Designing a nanobody against a Streptomyces carrier domain

The target is a carrier domain-containing protein from Streptomyces, and the sequence used here may be just one domain of it.

Target sequence: MTTPDPELLAVVRRHLPELTEDTEITEDSPLAELGLDSMRAVDVLFDIEDTFGVSLPDAALRPDTFNSLGGLRAALEQARVSA

The binder is a 126-residue nanobody with three binding loops, CDR1, CDR2 and CDR3.

Starting design: QVQLQESGGGLVMTGGSLRLSCAVSGRTSGLVIVAWFRQAPGKEREFVSGMSLLMDETYSADSVKDRFTISRDKTKNTVYLQMNSLKPEDTAVYYCAAQDVRRPGDYRKAESYDYWGQGTQVTVSS

A model of the two together, with the target as the first chain:
């Protein structure tokens, strides 16, 4: 799982409007340095739940989850398995 | 069912320091911001300092940003307010408050906070 999920990547990109198409985002890219702040993180949360039809558990709502695409993907995968 | 319990208030001389603690218990996941507000007699509750639990960001009112530092101990679910260089105008009841991620709002506005502690008195004497 080295390549980011394109659908998850698209969710994150639409909440980081300062990025260009040329900006590479990897699983480990620090999203805070790319412009993710707390309010945008809440928007990403709701967009993920709407886009993927899941409800993230409250335990996943922490900095480890929002630091990177990898954190978001792990939380999403856990929500899918637990559903 | 989030409970907030402040401690560390008291009487201190001008120029002194205090550290306030806010213990967060109960269902502590799903909080987006923990913040300190204060209310002096005859005044409205005002924002002092806060931190995001989602992005490790901190915020402080301009009047305290050089003197007060907010931090947290993740292992104890405790948020601290270190208050240095205290002045008589810092005298107030200090409240800890928390905002639910599902009801986000302006971190500077008391109305945006869903959970509140009972407050701890800080008195700065001349």
């Amino acid at each position: 799982m080295t390549t980011p999920d394109p659908e998850l990547l698209a969710v994150v990109r639409r909440h980081l409007p300062e990025l260009t198409e040329d900006t590479e985002i990897t699983e480990d890219s620090p999203l805070a340095e790319l412009g993710l702040d707390s309010m945008r993180a809440v928007d990403v949360l709701f967009d993920i739940e709407d886009t993927f039809g899941v409800s993230l558990p409250d335990a996943a709502l922490r900095p480890d989850t929002f630091n990177s695409l990898g954190g978001l993907r792990a939380a999403l995968e856990q929500a899918r398995v637990s559903a | 069912q989030v409970q907030l319990q402040e401690s560390g208030g008291g009487l201190v001389m001008t120029g002194g320091s205090l550290r306030l603690s806010c213990a967060v218990s109960g269902r502590t996941s799903g909080l987006v911001i923990v913040a300190w507000f204060r209310q002096a007699p005859g005044k409205e509750r005002e924002f002092v300092s806060g931190m995001s639990l989602l992005m490790d960001e901190t915020y402080s009112a301009d009047s305290v940003k050089d003197r007060f530092t907010i931090s947290r101990d993740k292992t104890k679910n405790t948020v601290y307010l270190q208050m240095n260089s205290l002045k008589p105008e810092d005298t107030a009841v200090y409240y800890c408050a928390a905002q639910d991620v599902r009801r986000p709002g302006d971190y500077r506005k008391a109305e945006s906070y869903d959970y509140w502690g009972q407050g701890t008195q800080v008195t700065v004497s001349s």

The target's site includes Ala32, Ser38, Met39, Ala41, Val42, Leu45, Phe46, Asp58, Pro63, Phe66 and Asn67 in helices, and Leu36, Asp37, Leu61 and Arg62 in loops. Residues are numbered sequentially along each chain, without an antibody numbering scheme.

All structures and outcomes here are computed, and none is measured. Each variant carries substitutions in the binder and is compared with the template, the best design up to that point, beginning with the starting design.

1. What does p.Arg102Thr do in CDR3? Predicted binding is much weaker, and the template stays. The binder's Arg102 forms a salt bridge with target Glu49 and a hydrogen bond to the backbone of target Leu56, whereas the variant has no reliable placement on the target. Threonine is short and uncharged, so it probably cannot replace either link.

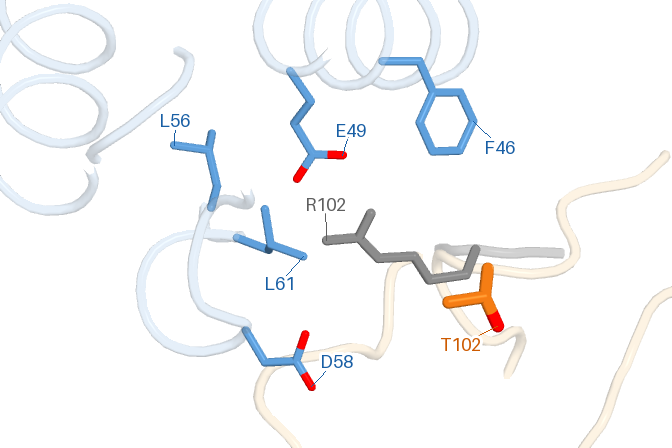
Binder p.Arg102Thr is overlaid on the template's pose near target Glu49 and Leu56, with the old side chain gray, the new one orange and target residues blue. Here and below, any dashes link polar atoms that lie close in one sampled model; some don't hold up in repeat predictions, and the text doesn't count them.

2. How do p.Arg27Ala, p.Leu54Gln and p.Val101Tyr fare, one in each loop? The variant is far inferior by the score, with no dependable pose. Alanine cannot keep Arg27's salt bridge to target Asp58, and glutamine brings a polar group to where Leu54 rests against target Leu61 and Phe66. Tyrosine adds bulk where Val101 only grazes target Val42, Leu45, Phe46 and Leu61. Any of the three could be responsible.

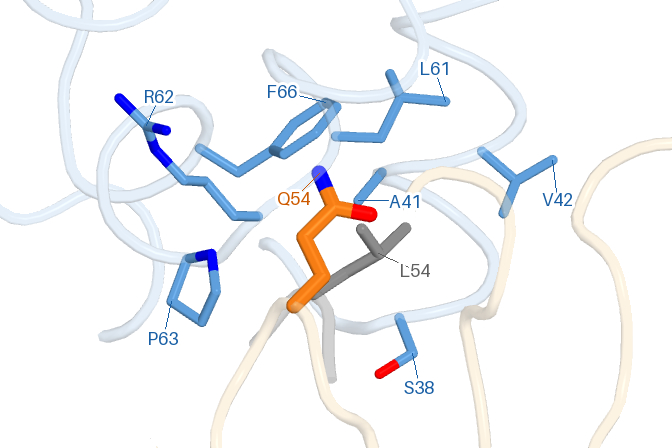
Binder p.Leu54Gln is overlaid on the template's pose near target Leu61 and Phe66.

3. What follows from p.Leu54Asp and p.Asp56Asn in CDR2? The pair is expected to reduce affinity sharply, and the complex becomes uncertain. In the template, Leu54 meets target Leu61 and Phe66, while Asp56 lies against target Pro63. Burying a charge among nonpolar side chains is costly, which makes Asp54 a plausible cause, although the loss of charge at position 56 may also matter.

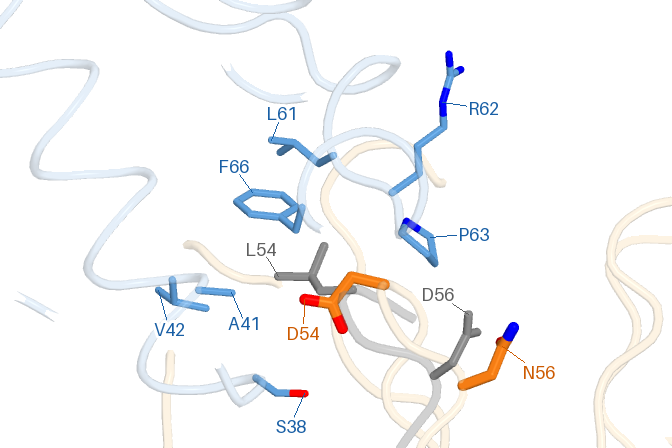
Binder p.Leu54Asp and p.Asp56Asn are overlaid on the template's pose near target Leu61, Pro63 and Phe66.

4. How does CDR2 respond to p.Leu54Ile, p.Met55Ile and p.Glu57Ala? Predicted binding is far weaker, and no clear pose emerges. The binder's Met55, next to Leu54, reaches target Ala32, Leu36, Asp37, Ser38, Ala41 and Phe66, and a stiffer, branched isoleucine may not fit where flexible methionine does. Alanine also gives up the side chain with which Glu57 touches target Asp37 and hydrogen-bonds to Ser38. These effects cannot be separated here.

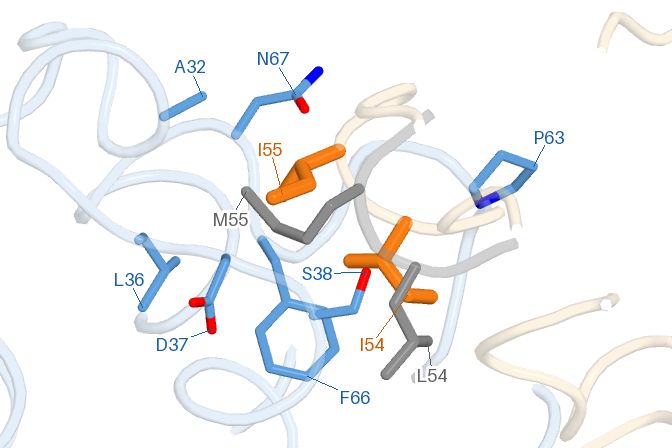
Binder p.Met55Ile and p.Leu54Ile are shown with target Ala32, Leu36, Ser38 and Phe66.

5. What happens with p.Arg27Pro, p.Leu53Lys and p.Arg102Gln? This variant is markedly inferior by the score and cannot be placed with confidence. It removes two arginines that form salt bridges, Arg27 to target Asp58 and Arg102 to target Glu49. Lysine also puts a positive charge where Leu53 brushes target Arg62 and Pro63. The result fits the earlier hint that Arg102 matters, without isolating it.

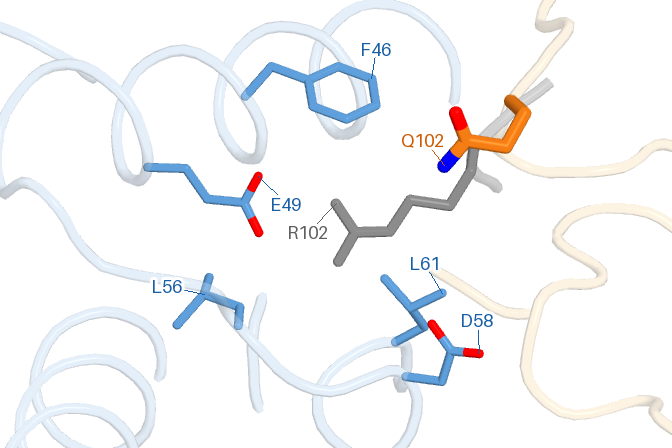
Binder p.Arg102Gln is shown with target Glu49 and Leu56.

6. Where do p.Leu54Ile and p.Asp56Trp lead? They are expected to reduce affinity greatly, leaving the binding pose unresolved. Isoleucine keeps the nonpolar character of the contact with target Leu61 and Phe66. Tryptophan is the more drastic change, replacing a small acid beside target Pro63 with a large double ring, so crowding there is a reasonable guess.

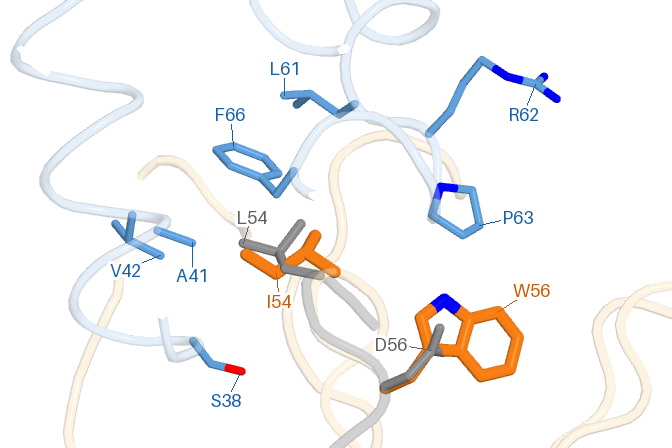
Binder p.Leu54Ile and p.Asp56Trp are shown with target Leu61, Pro63 and Phe66.

7. What is the effect of p.Ser52Thr with p.Glu57Ala in CDR2? Predicted binding is much weaker, with no trustworthy arrangement of the two chains. Both original residues hydrogen-bond to target Ser38, and Glu57 also contacts target Asp37. Threonine keeps a hydroxyl but its added methyl group may misalign it, while alanine may leave too little side chain to cover Asp37.

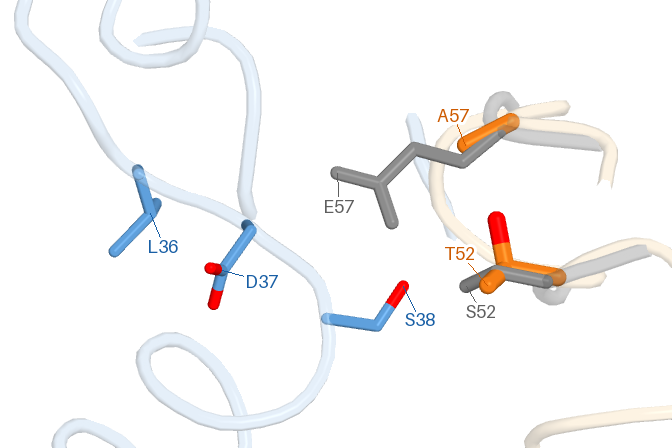
Binder p.Glu57Ala and p.Ser52Thr are overlaid on the template's pose near target Leu36, Asp37 and Ser38.

8. How do p.Leu54Ile, p.Glu57Leu and p.Pro104Ala fare together? The variant is superior by the score and becomes the template. The binder's Ile54 retains contact with target Leu61 and Phe66, and Ala104 meets target Val42 as proline does. Leu57 gives up the hydrogen bond to target Ser38 but still lies against Asp37, so removing an acid from beside another acid may relieve repulsion.

Elsewhere in the binder, Ser29 trades its packing against target Asp58 for a hydrogen bond, Tyr59 moves its hydrogen bond to the backbone of target Ser38, and Val101 settles against target Val42. No single substitution can take the credit, but Ile54 is evidently tolerated, which points suspicion at its partners in variants 4 and 6.

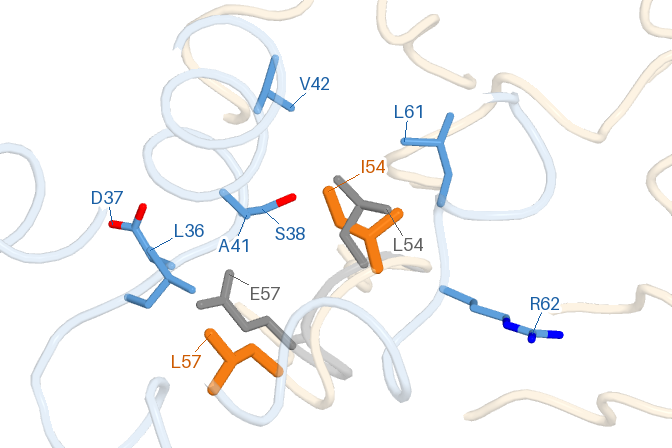
Binder p.Leu54Ile and p.Glu57Leu are shown with target Asp37, Ser38 and Leu61.

9. What does p.Ile54Lys do on its own? It is expected to reduce affinity severely, and the variant has no convincing pose. The binder's Ile54 sits against target Leu61 and Phe66, a greasy surface that offers little to a charged amine. Together with the glutamine and aspartate variants, this isolated change suggests that position 54 needs a hydrophobic side chain.

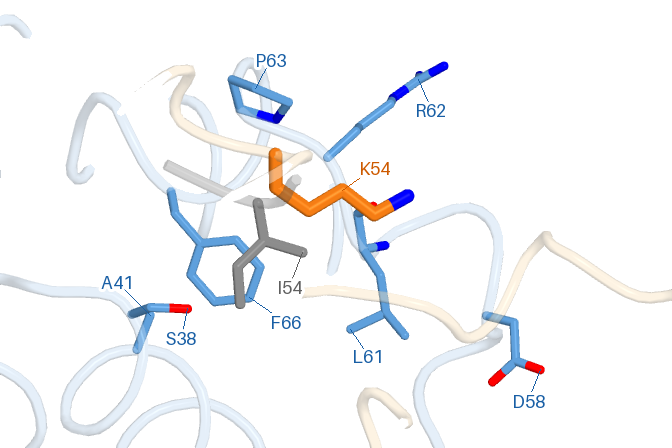
Binder p.Ile54Lys is overlaid on the template's pose near target Leu61 and Phe66.

10. What comes of p.Leu57Pro in CDR2 and p.Gly105Tyr in CDR3? By the score the variant is far inferior, and its position on the target is uncertain. Proline removes the leucine that covers target Asp37 and constrains the backbone. Tyrosine adds a ring where Gly105 only skims target Met39. Either could distort its loop.

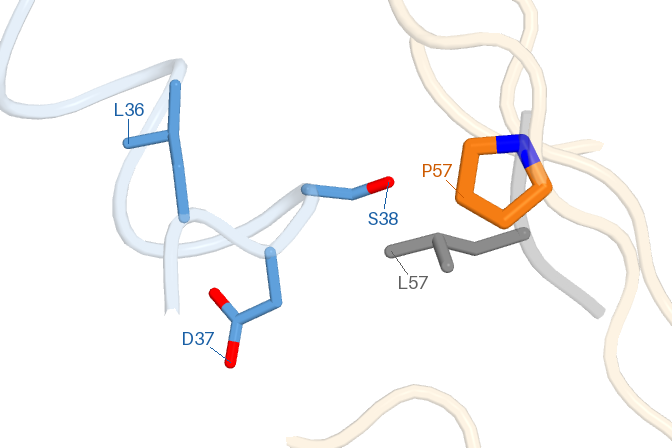
Binder p.Leu57Pro is shown with target Leu36, Asp37 and Ser38.

11. How does the binder take p.Ser29Gly, p.Ser52Lys and p.Gly105Leu? Predicted binding is far weaker, and no firm pose is found. Two hydrogen-bonding hydroxyls disappear, that of Ser29 in CDR1 to target Asp58 and that of Ser52 to target Ser38. Lysine and leucine also need much more room than the residues they replace, the latter near target Met39. Lost bonds and crowding are both possible explanations.

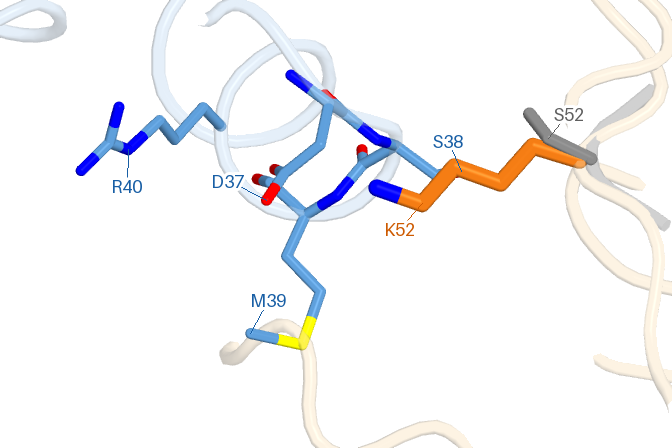
Binder p.Ser52Lys is overlaid on the template's pose near target Asp37, Ser38 and Met39.

12. What about p.Gly30Phe in CDR1, with p.Leu53Arg and p.Asp56Glu in CDR2? The set is expected to reduce affinity substantially and yields no reliable complex. In the template, Gly30 lightly touches target Asp58 and Leu61, Leu53 grazes target Leu61, Arg62 and Pro63, and Asp56 rests on Pro63. All three replacements are larger, and the new arginine may be repelled by target Arg62. A light contact need not mean there is space to fill.

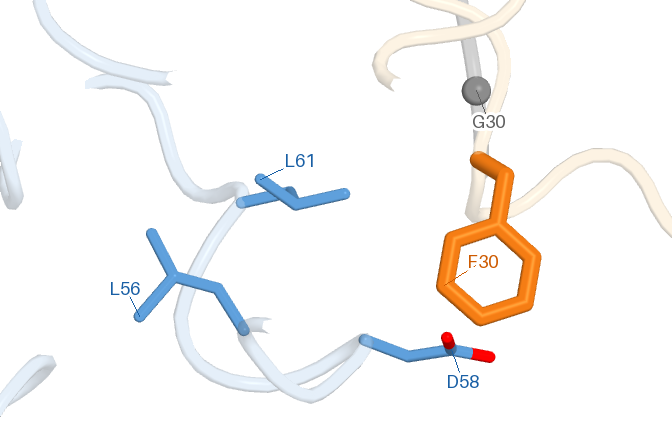
Binder p.Gly30Phe is shown with target Leu56, Asp58 and Leu61.

13. What results from p.Asp56Ala and p.Ala104Phe? The variant is greatly inferior by the score, with its pose in doubt. Alanine trims the binder's side chain beside target Pro63, while phenylalanine enlarges the one against target Val42. Proline and alanine both fit at position 104, so an aromatic ring may be too large, though the loss of Asp56 could equally be the cause.

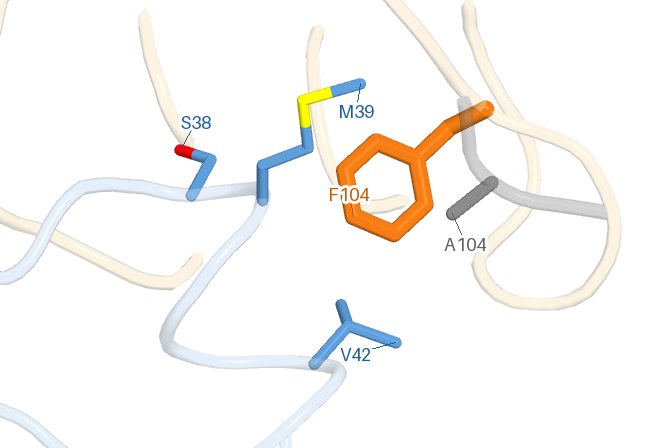
Binder p.Ala104Phe is shown with target Ser38, Met39 and Val42.

14. How do p.Ser29Tyr and p.Met55Lys compare with the template? Predicted binding is much weaker, and the chains find no dependable fit. Tyrosine carries its hydroxyl much farther out than Ser29, probably too far for the same hydrogen bond to target Asp58. Lysine resembles methionine in length but brings a charge to a nonpolar pocket formed by target Ala32, Leu36, Ala41 and Phe66. Either change could account for the drop.

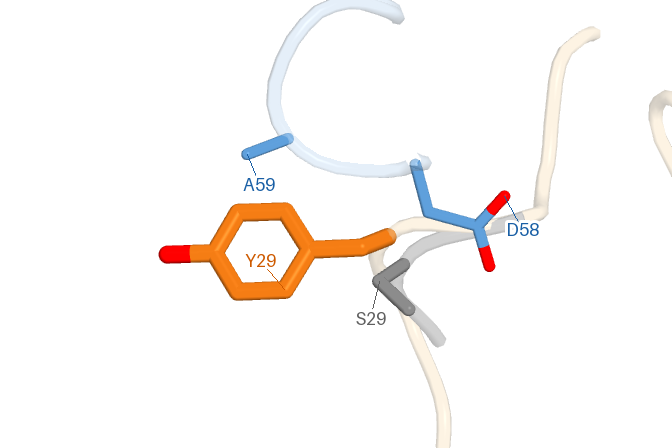
Binder p.Ser29Tyr is overlaid on the template's pose near target Asp58 and Ala59.

15. What do p.Gly30Ser in CDR1 and p.Lys109Tyr in CDR3 bring? They are expected to enhance affinity, and both pass into the template. Like glycine, Ser30 only brushes target Asp58 and Leu61, and neither lysine nor tyrosine at position 109 has a lasting contact with the target. The neighboring binder Ser29 now adds packing to its hydrogen bond with Asp58. A subtle change in loop shape is possible, but the substituted residues' own contacts do not explain the gain.

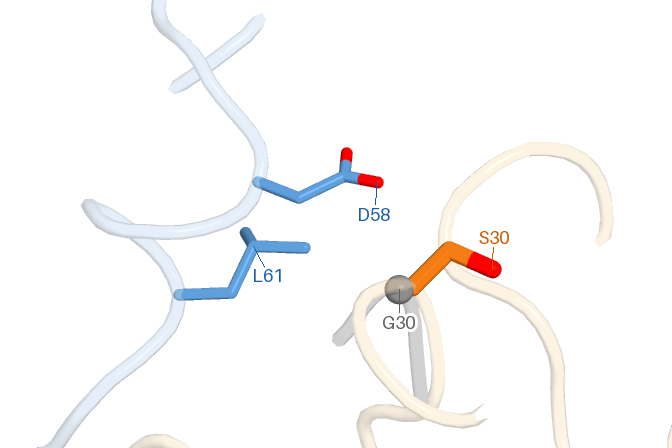
Binder p.Gly30Ser is shown with target Asp58 and Leu61.

16. What is the outcome of p.Arg27Asn with p.Ser52Arg? The variant is far inferior by the score and has no well-defined pose. Asparagine cannot reproduce Arg27's salt bridge to target Asp58, and arginine is much longer than the Ser52 that hydrogen-bonds to target Ser38. Threonine, lysine and arginine at position 52 all appear in much poorer variants, suggesting a tight space, although each comes with other substitutions.

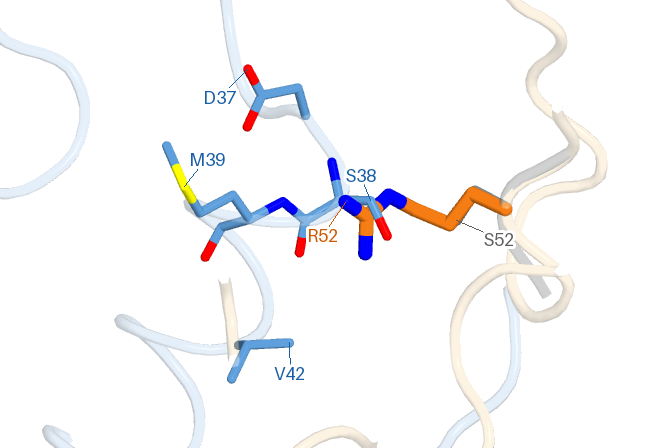
Binder p.Ser52Arg is overlaid on the template's pose near target Asp37, Ser38 and Met39.

17. What does p.Ile33Leu do in CDR1? Predicted binding is stronger, and this variant becomes the template. The binder's Ile33 presses against target Ser38, whereas Leu33 makes only a glancing contact. The gain belongs to this one substitution, yet no added contact accounts for it. Moving the branch away from the backbone may ease crowding near Ser38 or let the loop sit more comfortably.

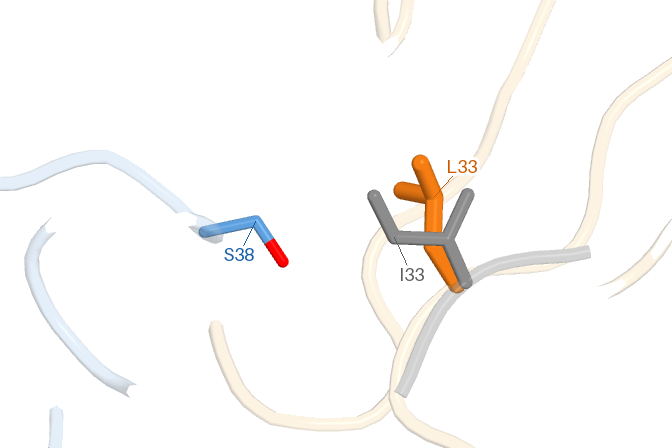
Binder p.Ile33Leu is shown with target Ser38.

18. How does the template respond to p.Val34Ile in CDR1 and p.Asp56Trp in CDR2? The pair is expected to reduce affinity considerably, and no credible pose remains. The binder's Val34 has no persistent target contact, so any effect there is probably indirect. Asp56 by now both lies against target Pro63 and hydrogen-bonds to Asn67, an arrangement tryptophan is unlikely to preserve. Its presence in variant 6 as well makes tryptophan the likelier cause.

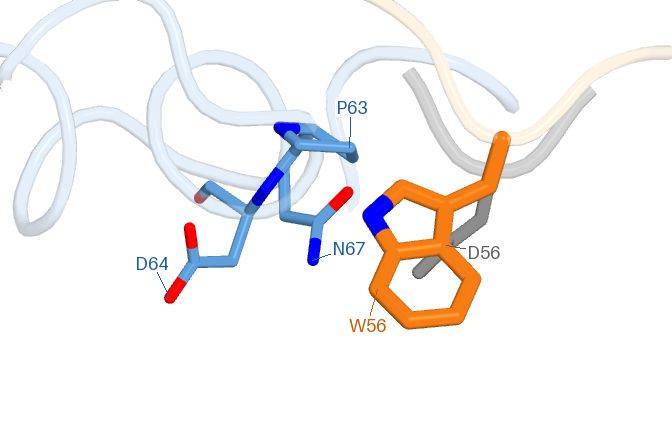
Binder p.Asp56Trp is shown with target Pro63, Asp64 and Asn67.

The best design overall is variant 17, which carries p.Gly30Ser, p.Ile33Leu, p.Leu54Ile, p.Glu57Leu, p.Pro104Ala and p.Lys109Tyr. It is far superior to the starting design by the score, and its interface is predicted with confidence.

Final design: QVQLQESGGGLVMTGGSLRLSCAVSGRTSSLVLVAWFRQAPGKEREFVSGMSLIMDLTYSADSVKDRFTISRDKTKNTVYLQMNSLKPEDTAVYYCAAQDVRRAGDYRYAESYDYWGQGTQVTVSS

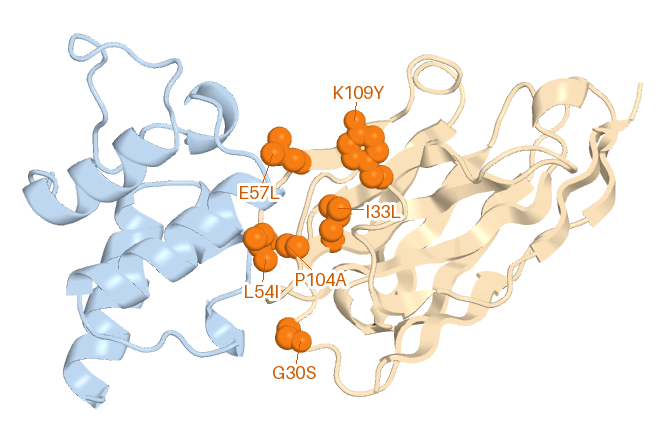
The whole final complex is shown with the target pale blue, the binder pale orange and the side chains that differ from the start as orange spheres.

The predictions favor a hydrophobic core centered on CDR2. Binder Ile54 covers target Ala41, Leu61 and Phe66, Met55 fills the pocket of Ala32, Leu36, Ala41 and Phe66, and Leu57 lies against Ala32 and Asp37. Compact nonpolar side chains at binder positions 32, 101 and 104 surround target Val42, with Val101 also reaching Phe46 and Leu61.

Around this core, the models favor well-placed polar groups. Binder Ser29 hydrogen-bonds to target Asp58, Ser52 to Ser38, Tyr59 to the Ser38 backbone and Asp56 to Asn67. Leucine is preferred to isoleucine at binder position 33. The binder's Arg27 and Arg102 are worth keeping, since every variant replacing either is far inferior, although their salt bridges are not among the final design's main contacts.

The clearest things to avoid, according to the predictions, are a charge at binder position 54 and a short, uncharged replacement for Arg102. Evidence from combined substitutions also cautions, less firmly, against replacing Met55 or Asp56, adding a positive charge at position 53, and placing bulky side chains at positions 29, 30, 52, 101, 104 or 105.